Designing a nanobody against a phage late-transcription coactivator

Our target is a phage late-transcription coactivator: MEGKMFKNTNEFSLFIESLVVEKRISHMDAVLLYCEQNFIDPEDISGMINKNLKQKIERDMIELNYLPKKGTLDI

Our starting nanobody, numbered sequentially rather than by an antibody scheme, is: QVQLQESGGGLVQAGGSLRLSCAASGSISRIPPMGWYRQAPGKEREFVAGITRRGRTRYADSVKGRFTISRDNAKNTVYLQMNSLKPEDTAVYYCAVIALERSDDGDGDLSLERYWGQGTQVTVSS

Modelled complex:
Amino acid sequence: MEGKMFKNTNEFSLFIESLVVEKRISHMDAVLLYCEQNFIDPEDISGMINKNLKQKIERDMIELNYLPKKGTLDI
Amino acid sequence: QVQLQESGGGLVQAGGSLRLSCAASGSISRIPPMGWYRQAPGKEREFVAGITRRGRTRYADSVKGRFTISRDNAKNTVYLQMNSLKPEDTAVYYCAVIALERSDDGDGDLSLERYWGQGTQVTVSS
Repeated sequence: MEGKMFKNTNEFSLFIESLVVEKRISHMDAVLLYCEQNFIDPEDISGMINKNLKQKIERDMIELNYLPKKGTLDI
Repeated sequence: QVQLQESGGGLVQAGGSLRLSCAASGSISRIPPMGWYRQAPGKEREFVAGITRRGRTRYADSVKGRFTISRDNAKNTVYLQMNSLKPEDTAVYYCAVIALERSDDGDGDLSLERYWGQGTQVTVSS
């Protein structure tokens, strides 16, 4: 019988936070790493990211100059 | 609930080829990421090849250049073309699908699920 990988968005988001700490990478890089390891396109996992993690990813992108403050992401 | 049907396994001589198929059906709301894993006796299940919804592929180093994964999105079917087979490739091959489902915990939340097929035996004789 198939098992749940993550039962809800909070569980997934907490797992991503654990990767950030464990591997000492940004929140965005942690999501991208998970997607690469599981052959998931990053655009398809966004629904599993809770509000808190989304805010941290946006902050990380501003710090890397990918996104202006209060700006819009390029698709 | 997702059902996976693998086919194409069998006995083949070293140097030969096989093509595995895995059709996914059931409550799939999107074309999912799909892949292949294998498990030889006494070993842990290992990744072989995967393909994303958009067609990006990834391969284990041990099969790169010999195996090719592809998919038919209209049929939710993934294929594994296995060429230049070696006795070391002998294993039960499992199809896997990763899907977003409605969470049991609350209205509107999502869960991430991995579904496994029942496996198909590939045996490569010397």

Every structure and every change in binding here is a computer prediction, with nothing measured at the bench.

1. We begin with Arg53→Tyr in the nanobody's CDR2, which is predicted to bind far worse. Arg53 forms a salt bridge with the target's Asp44, and its backbone hydrogen-bonds to the target's Asp41. With tyrosine there is no reliable model of the complex, though losing the positive charge is a plausible cause. Our template, the best design so far, remains the starting sequence.

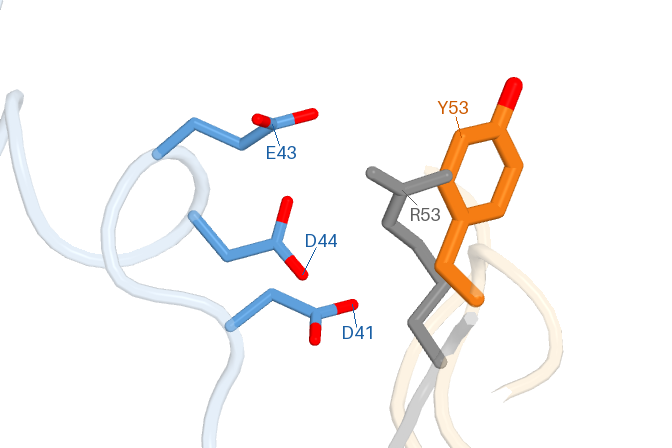
Arg53→Tyr is shown near target Asp41, Glu43 and Asp44, with the old side chain gray, the new one orange and target residues blue. Throughout, dashed lines are the polar contacts of just the one model drawn; the text goes by what most predictions agree on, which may be fewer bonds.

2. Next comes Arg56→Val + Ser111→Thr + Arg114→Tyr, expected to hurt badly. In the template, Arg56 of CDR2 pairs with target Asp41. Over in CDR3, Ser111 rests against target Lys7, while Arg114 lies on target Met5 and hydrogen-bonds to Asn38. The variant cannot be placed with confidence, so we cannot tell which swap is responsible, and we keep none.

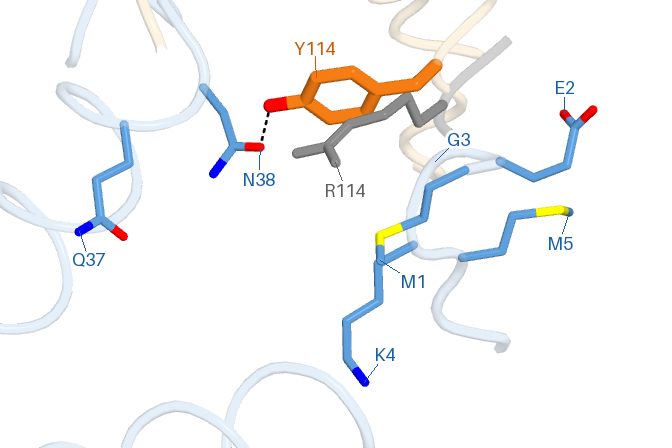
Arg114→Tyr appears beside target Met1 through Met5, Gln37 and Asn38.

3. With Arg30→Lys + Ile98→Arg, predicted binding is much worse. Arg30 in CDR1 has a salt bridge to target Asp44, and Ile98 in CDR3 sits among target Met5, Asn38, Phe39 and Ile40. One swap shortens a charged side chain and the other brings charge to a largely nonpolar spot, but without a dependable structure we cannot separate their effects. The template stays.

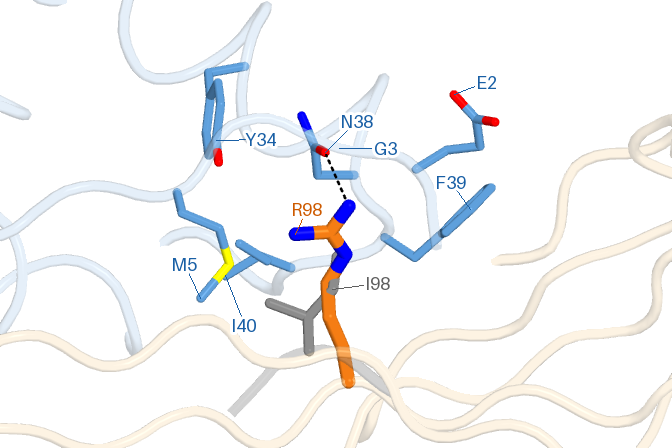
Ile98→Arg is drawn with target Met5, Tyr34, Asn38, Phe39 and Ile40.

4. The CDR3 variant Ser103→Asp + Leu110→Phe is predicted to bind worse, and we set it aside. Ser103 hydrogen-bonds to the backbone of target Lys7, whereas aspartate finds no lasting partner. Phe110 reaches target Phe6, Asn8, Thr9 and Met48, but lacks leucine's main-chain hydrogen bond to Thr9. The broader packing apparently does not repay the lost hydrogen bonds.

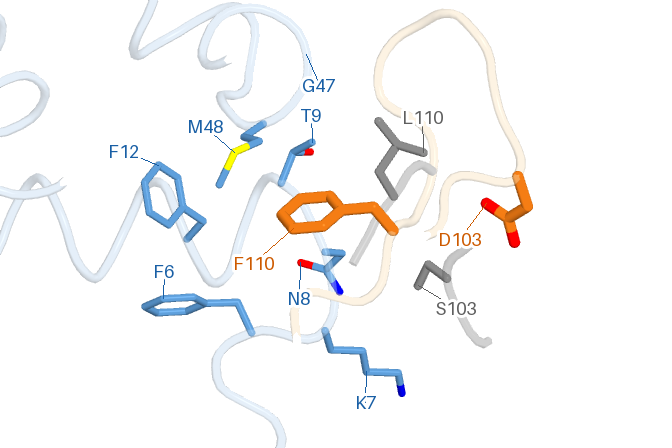
Leu110→Phe + Ser103→Asp is shown with target Phe6 through Thr9, Gly47 and Met48.

5. Now take Pro33→Val + Ile98→Arg, which is expected to help and becomes our template. Val33 in CDR1 keeps proline's contacts with target Phe39 and Ile40 and adds Met1. Arg98 exchanges isoleucine's packing for hydrogen bonds to target Tyr34 and the backbones of Lys4 and Asn38. Meanwhile, framework residues Tyr37 and Phe47 let go of target Phe39. So arginine can fit at 98, which suggests that variant 3 either suffers from Lys30 or needs Val33.

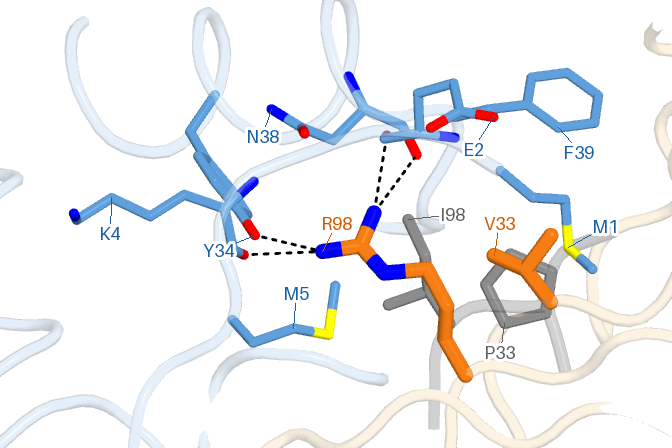
Ile98→Arg + Pro33→Val appears among target Met1, Lys4, Tyr34, Asn38 and Phe39.

6. Gly50→Ala + Thr52→Asn, both in CDR2, leaves predicted binding essentially unchanged. Alanine's methyl group meets target Phe39, which glycine hardly reaches. Asn52 also touches that ring, but gives up threonine's hydrogen bond to target Asp41. The gain and the loss may cancel, and we stay with the template from variant 5.

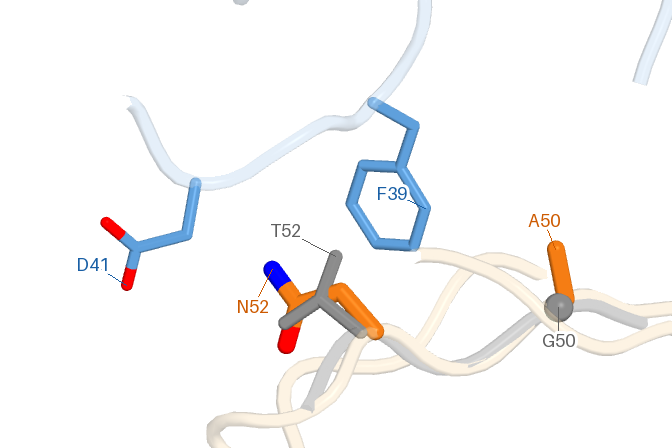
Thr52→Asn + Gly50→Ala is drawn beside target Phe39 and Asp41.

7. For Val33→Ile + Arg53→Glu + Asp109→Phe, the prediction is far worse binding. The template's Arg53 pairs with both Glu43 and Asp44 of the target, while glutamate puts a negative charge beside Asp44, where repulsion is likely. In CDR3, Phe109 spreads over target residues including Phe6, Phe12 and Met48, but loses aspartate's hydrogen bonds to Thr9. Ile33 loses target Met1, and the whole nanobody shifts. None of these swaps goes forward.

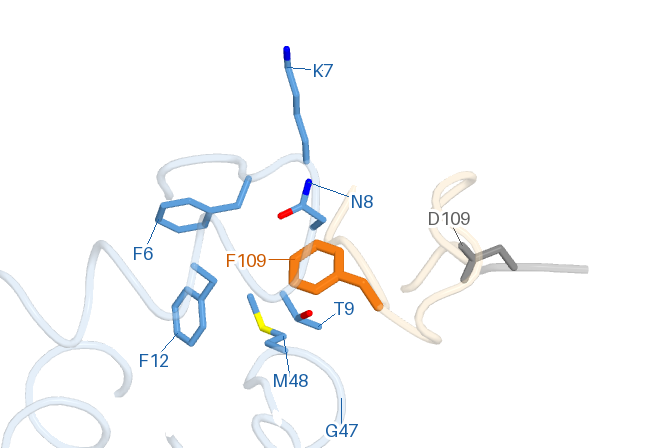
Asp109→Phe is shown, with the two binders superimposed, near target Phe6 through Thr9, Phe12 and Met48.

8. Thr52→Ile + Arg54→Lys + Arg114→Phe is expected to hurt severely, so the template holds. Thr52 hydrogen-bonds to target Asp41, and the binder's Arg54 and Arg114 form salt bridges with target Glu43 and Glu2, respectively. The swaps remove a hydroxyl and a positive charge that both face acids. That could matter, but the variant's placement is too uncertain to tell us.

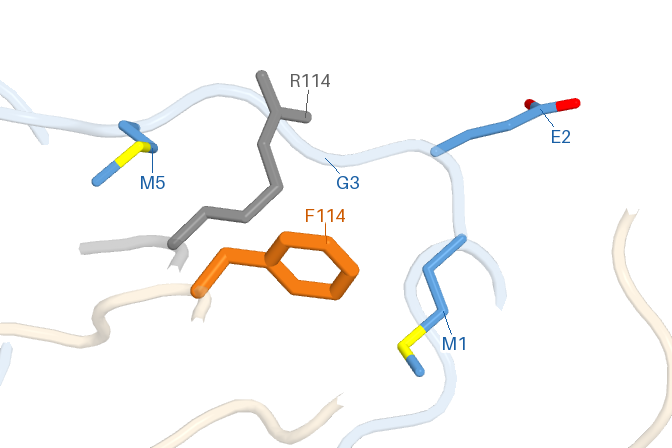
Arg114→Phe appears with target Met1, Glu2, Gly3 and Met5.

9. Consider Val33→Ile + Arg53→Phe, predicted to bind much worse. Val33 touches target Met1, Phe39 and Ile40, and isoleucine adds bulk there. Phenylalanine cannot replace the salt bridges from Arg53 to target Glu43 and Asp44. No trustworthy complex emerges, though variant 1 makes the lost arginine our main suspect. We drop both swaps.

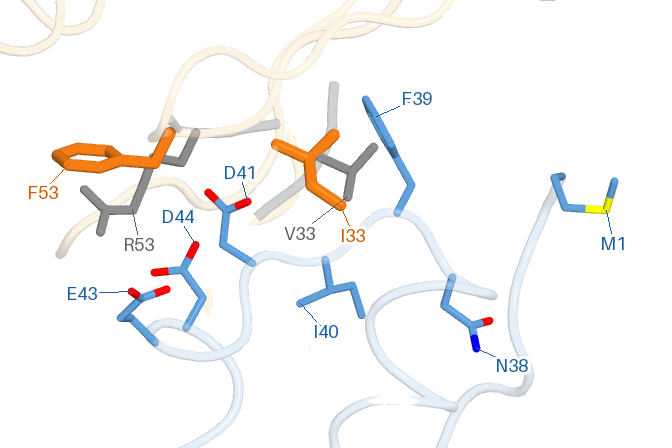
Val33→Ile + Arg53→Phe is shown with target Met1, Phe39, Ile40, Glu43 and Asp44.

10. The single swap Ser111→Asp is expected to hurt a great deal and is not kept. Serine lies against target Lys7, so you might imagine an acid pairing with that lysine. Instead, aspartate only grazes target Lys7 and Asn8, and the binder's nearby Asp109 loses its hold on target Asn8 and the Thr9 backbone. Perhaps the larger, charged side chain unseats this stretch of CDR3.

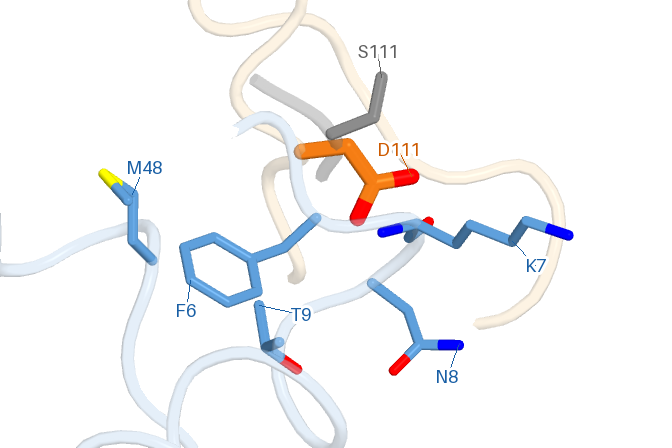
Ser111→Asp is drawn beside target Phe6 through Thr9 and Met48.

11. Back in CDR2, Thr52→Phe + Arg53→Leu + Arg56→Tyr is predicted to bind far worse. Thr52 and Arg56 both touch target Phe39, but they also give Asp41 a hydrogen bond and a salt bridge, while Arg53 serves target Glu43 and Asp44. The variant has no convincing bound arrangement. Bulky, uncharged side chains probably suit this acidic patch poorly, and the template is unchanged.

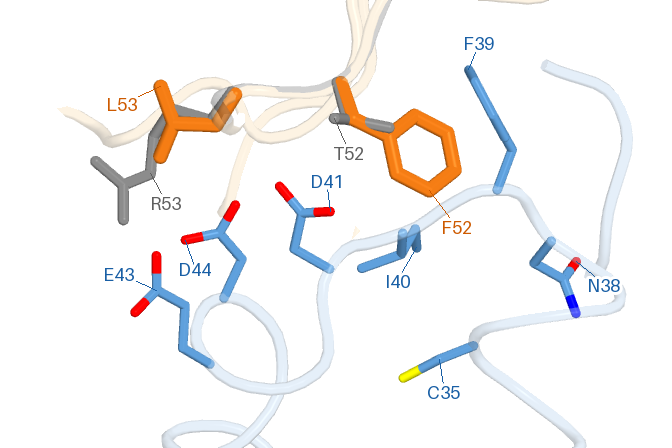
Thr52→Phe + Arg53→Leu is overlaid on the template near target Phe39, Asp41, Glu43 and Asp44.

12. With Arg53→Asn + Ser111→Asp, we expect much worse binding and keep neither swap. Asn53 hydrogen-bonds to target Asp44, a neutral contact in place of arginine's salt bridges. Asp111 again scarcely meets target Lys7, and the binder's Leu112 loses its main-chain hydrogen bond to target Phe6. Since Asp111 is damaging alone, we cannot say how much Asn53 costs.

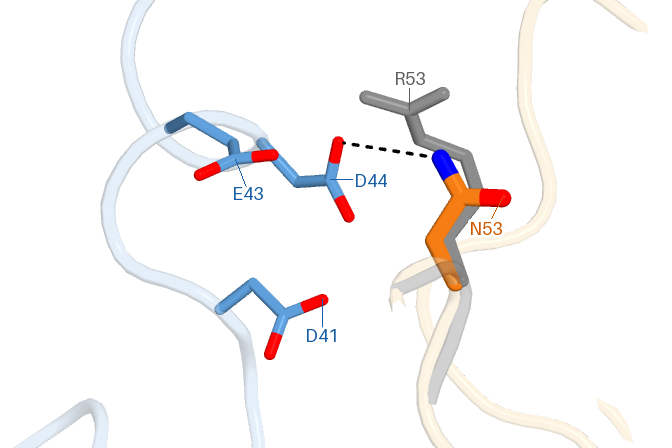
Arg53→Asn appears near target Asp41, Glu43 and Asp44.

13. Arg114→Met, on its own, is predicted to bind better, and it joins the template. Arginine has a salt bridge to target Glu2 and touches Met5; methionine packs against both. The target's Glu2 now pairs with framework Arg45, and framework Phe47 picks up target Met1. A flexible, uncharged side chain seems to let the target's N-terminus settle against the nanobody while another residue supplies the charge.

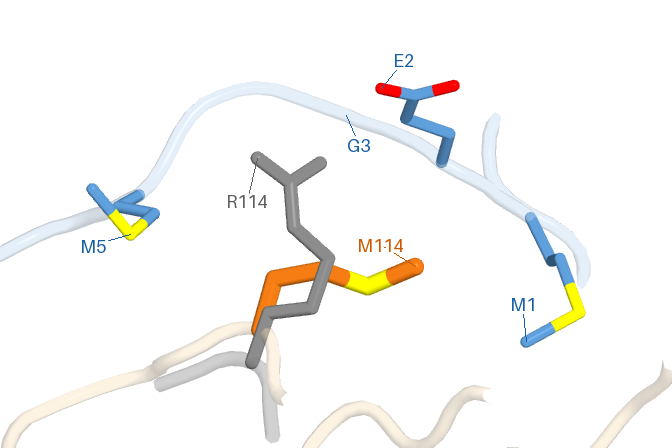
Arg114→Met is drawn with target Met1, Glu2, Gly3 and Met5.

14. Next is Arg30→Lys + Met34→Ile + Asp105→Asn, expected to hurt greatly. Arg30 packs and pairs with target Asp44, Met34 just brushes target Met1, and Asp105 hydrogen-bonds to target Asn8. The swaps look mild, yet they yield no reliable complex, and the contacts do not explain why. Lys30 is shared with variant 3, which is suggestive, but it is not tested alone. We keep the template.

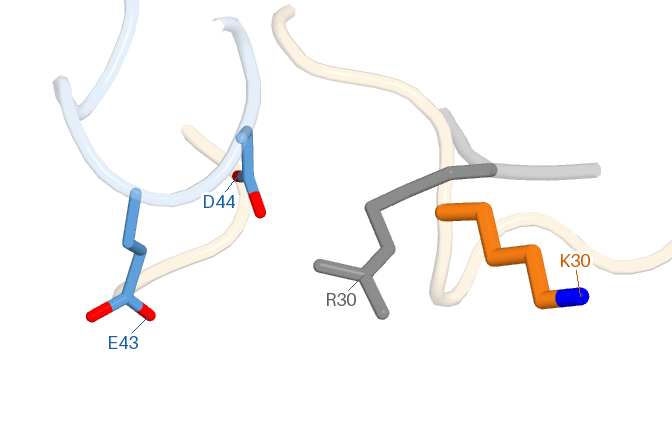
Arg30→Lys is overlaid on the template beside target Glu43 and Asp44.

15. Leu110→Ile + Leu112→Arg gives far worse predicted binding and is discarded. Leu110 touches target Gly47, whereas isoleucine meets target Phe6, Asn8 and Met48. Arg112 loses leucine's main-chain hydrogen bond to target Phe6 and makes only glancing contact. Farther away, framework Tyr37 and Arg45 release target Glu2. A charge at 112 may be unwelcome beside nonpolar Phe6, although either swap could contribute.

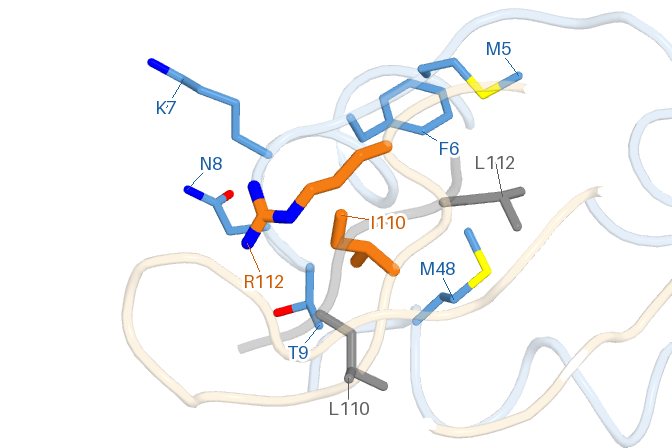
Leu110→Ile + Leu112→Arg is shown, with the two binders superimposed, near target Met5 through Thr9 and Met48.

16. Now Arg98→Pro, which is expected to hurt heavily. Arg98 lies against target Gly3 and hydrogen-bonds to the Lys4 backbone, Tyr34 and Asn38, linking the target's N-terminal loop to a helix. Proline can donate no hydrogen bonds and restricts the backbone. Either could explain the result, but we have no credible structure to check. Arg98 stays.

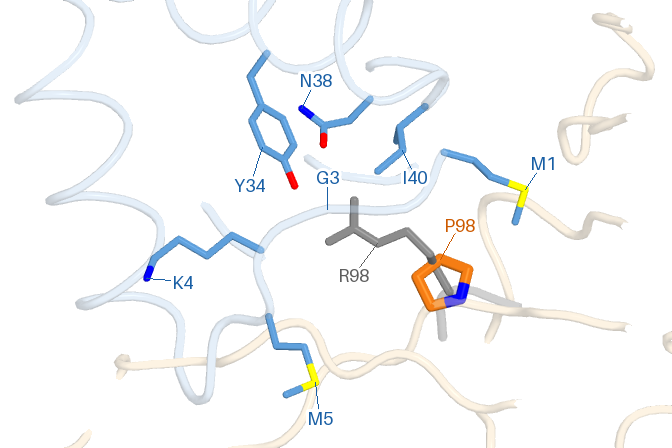
Arg98→Pro is overlaid on the template among target Gly3, Lys4, Tyr34 and Asn38.

17. For Ser111→Asn, binding is predicted to be much worse, so the template stands. Like aspartate, asparagine loses serine's close contact with target Lys7, and the binder's Asp109 again parts from target Asn8. Because asparagine is neutral, charge alone cannot account for both results. Size or shape is the likelier problem.

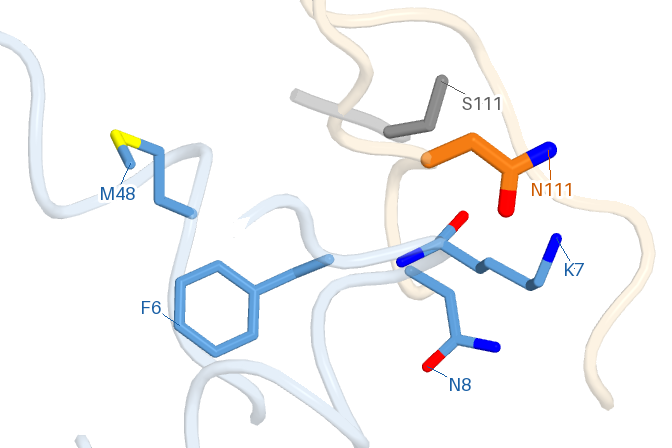
Ser111→Asn appears beside target Phe6, Lys7, Asn8 and Met48.

18. The CDR3 variant Ala96→Leu + Ser111→Ala + Glu113→Tyr is predicted to bind better and becomes the template. Ala96 and Glu113 hardly engage the target, whereas Leu96 packs against target Met1 and Glu2, and Tyr113 against target Met5 and Lys7. Ala111 preserves the contact with target Lys7, consistent with a need for smallness there. The binder's Leu110 also gains a main-chain hydrogen bond to target Thr9, and its Leu112 reaches target Met48. Fuller packing plausibly helps, but the credit belongs to the swaps as a group.

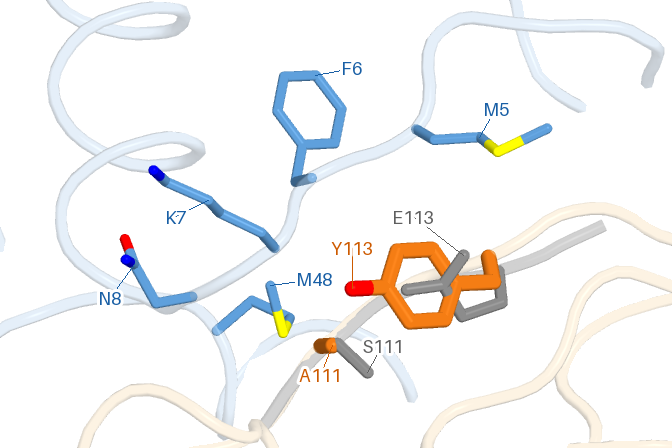
Ser111→Ala + Glu113→Tyr is drawn with target Met5 through Asn8 and Met48.

19. Arg53→Tyr + Leu110→Ile + Leu112→Ile is expected to hurt sharply, and we do not adopt it. Tyr53 only skims target Asp44, with arginine's salt bridges gone. Ile110 touches target Met48 but loses Gly47 and the main-chain bond to Thr9. Ile112 keeps leucine's contacts with target Phe6 and Met48, so suspicion falls on the other two swaps, especially Tyr53, given variant 1.

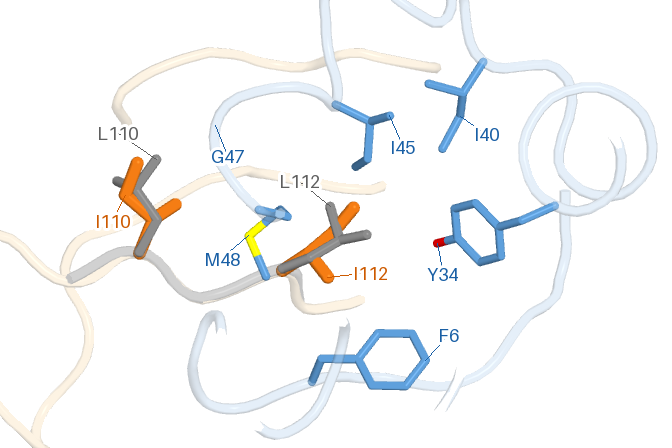
Leu112→Ile + Leu110→Ile is shown among target Phe6, Tyr34, Ile45, Gly47 and Met48.

Our best design overall is variant 18, which carries Pro33→Val + Ala96→Leu + Ile98→Arg + Ser111→Ala + Glu113→Tyr + Arg114→Met and is predicted to bind far better than the starting nanobody.

Its sequence is: QVQLQESGGGLVQAGGSLRLSCAASGSISRIPVMGWYRQAPGKEREFVAGITRRGRTRYADSVKGRFTISRDNAKNTVYLQMNSLKPEDTAVYYCLVRALERSDDGDGDLALYMYWGQGTQVTVSS

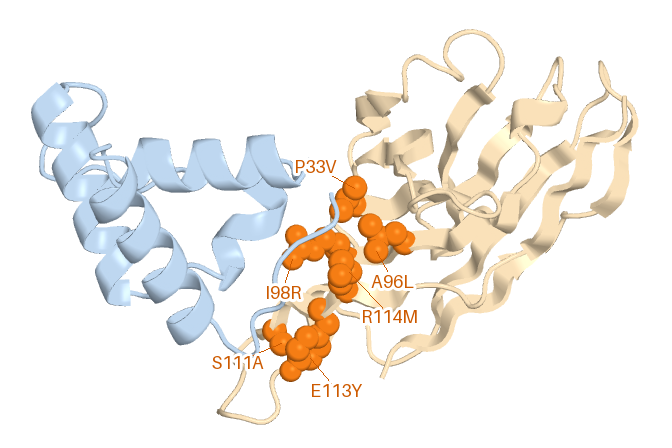
The whole final complex is shown with the target pale blue, the binder pale orange and the side chains that differ from the start as orange spheres.

So what does this target want from a binder? First, the predictions favor positive charge facing its Asp41, Glu43 and Asp44. The nanobody supplies arginines at 30, 53, 54 and 56, with Thr52 adding a hydrogen bond. The case is strongest for Arg53, since every variant that replaces it is predicted to bind far worse; the others change only in combinations.

Second, they favor close contact with the target's N-terminal loop. Binder position 98 suits a long hydrogen-bond donor, arginine, that reaches both this loop and the target's Tyr34 and Asn38. Around it, the favored design uses the uncharged Val33, Leu96, Tyr113 and Met114 to cover target Met1, Glu2, Met5 and Lys7.

Third, they favor a CDR3 that lies snugly along target Phe6 through Thr9. That means a small residue at binder position 111, serine or alanine, with Asp109 and the backbones of Leu110 and Leu112 making the hydrogen bonds.

The predictions argue against an acidic or neutral replacement for Arg53, proline at 98, and aspartate or asparagine at 111. Combined swaps also suggest caution with lysine at 30, arginine at 112, and aromatic rings at 109 or 110 that add packing at the expense of hydrogen bonds.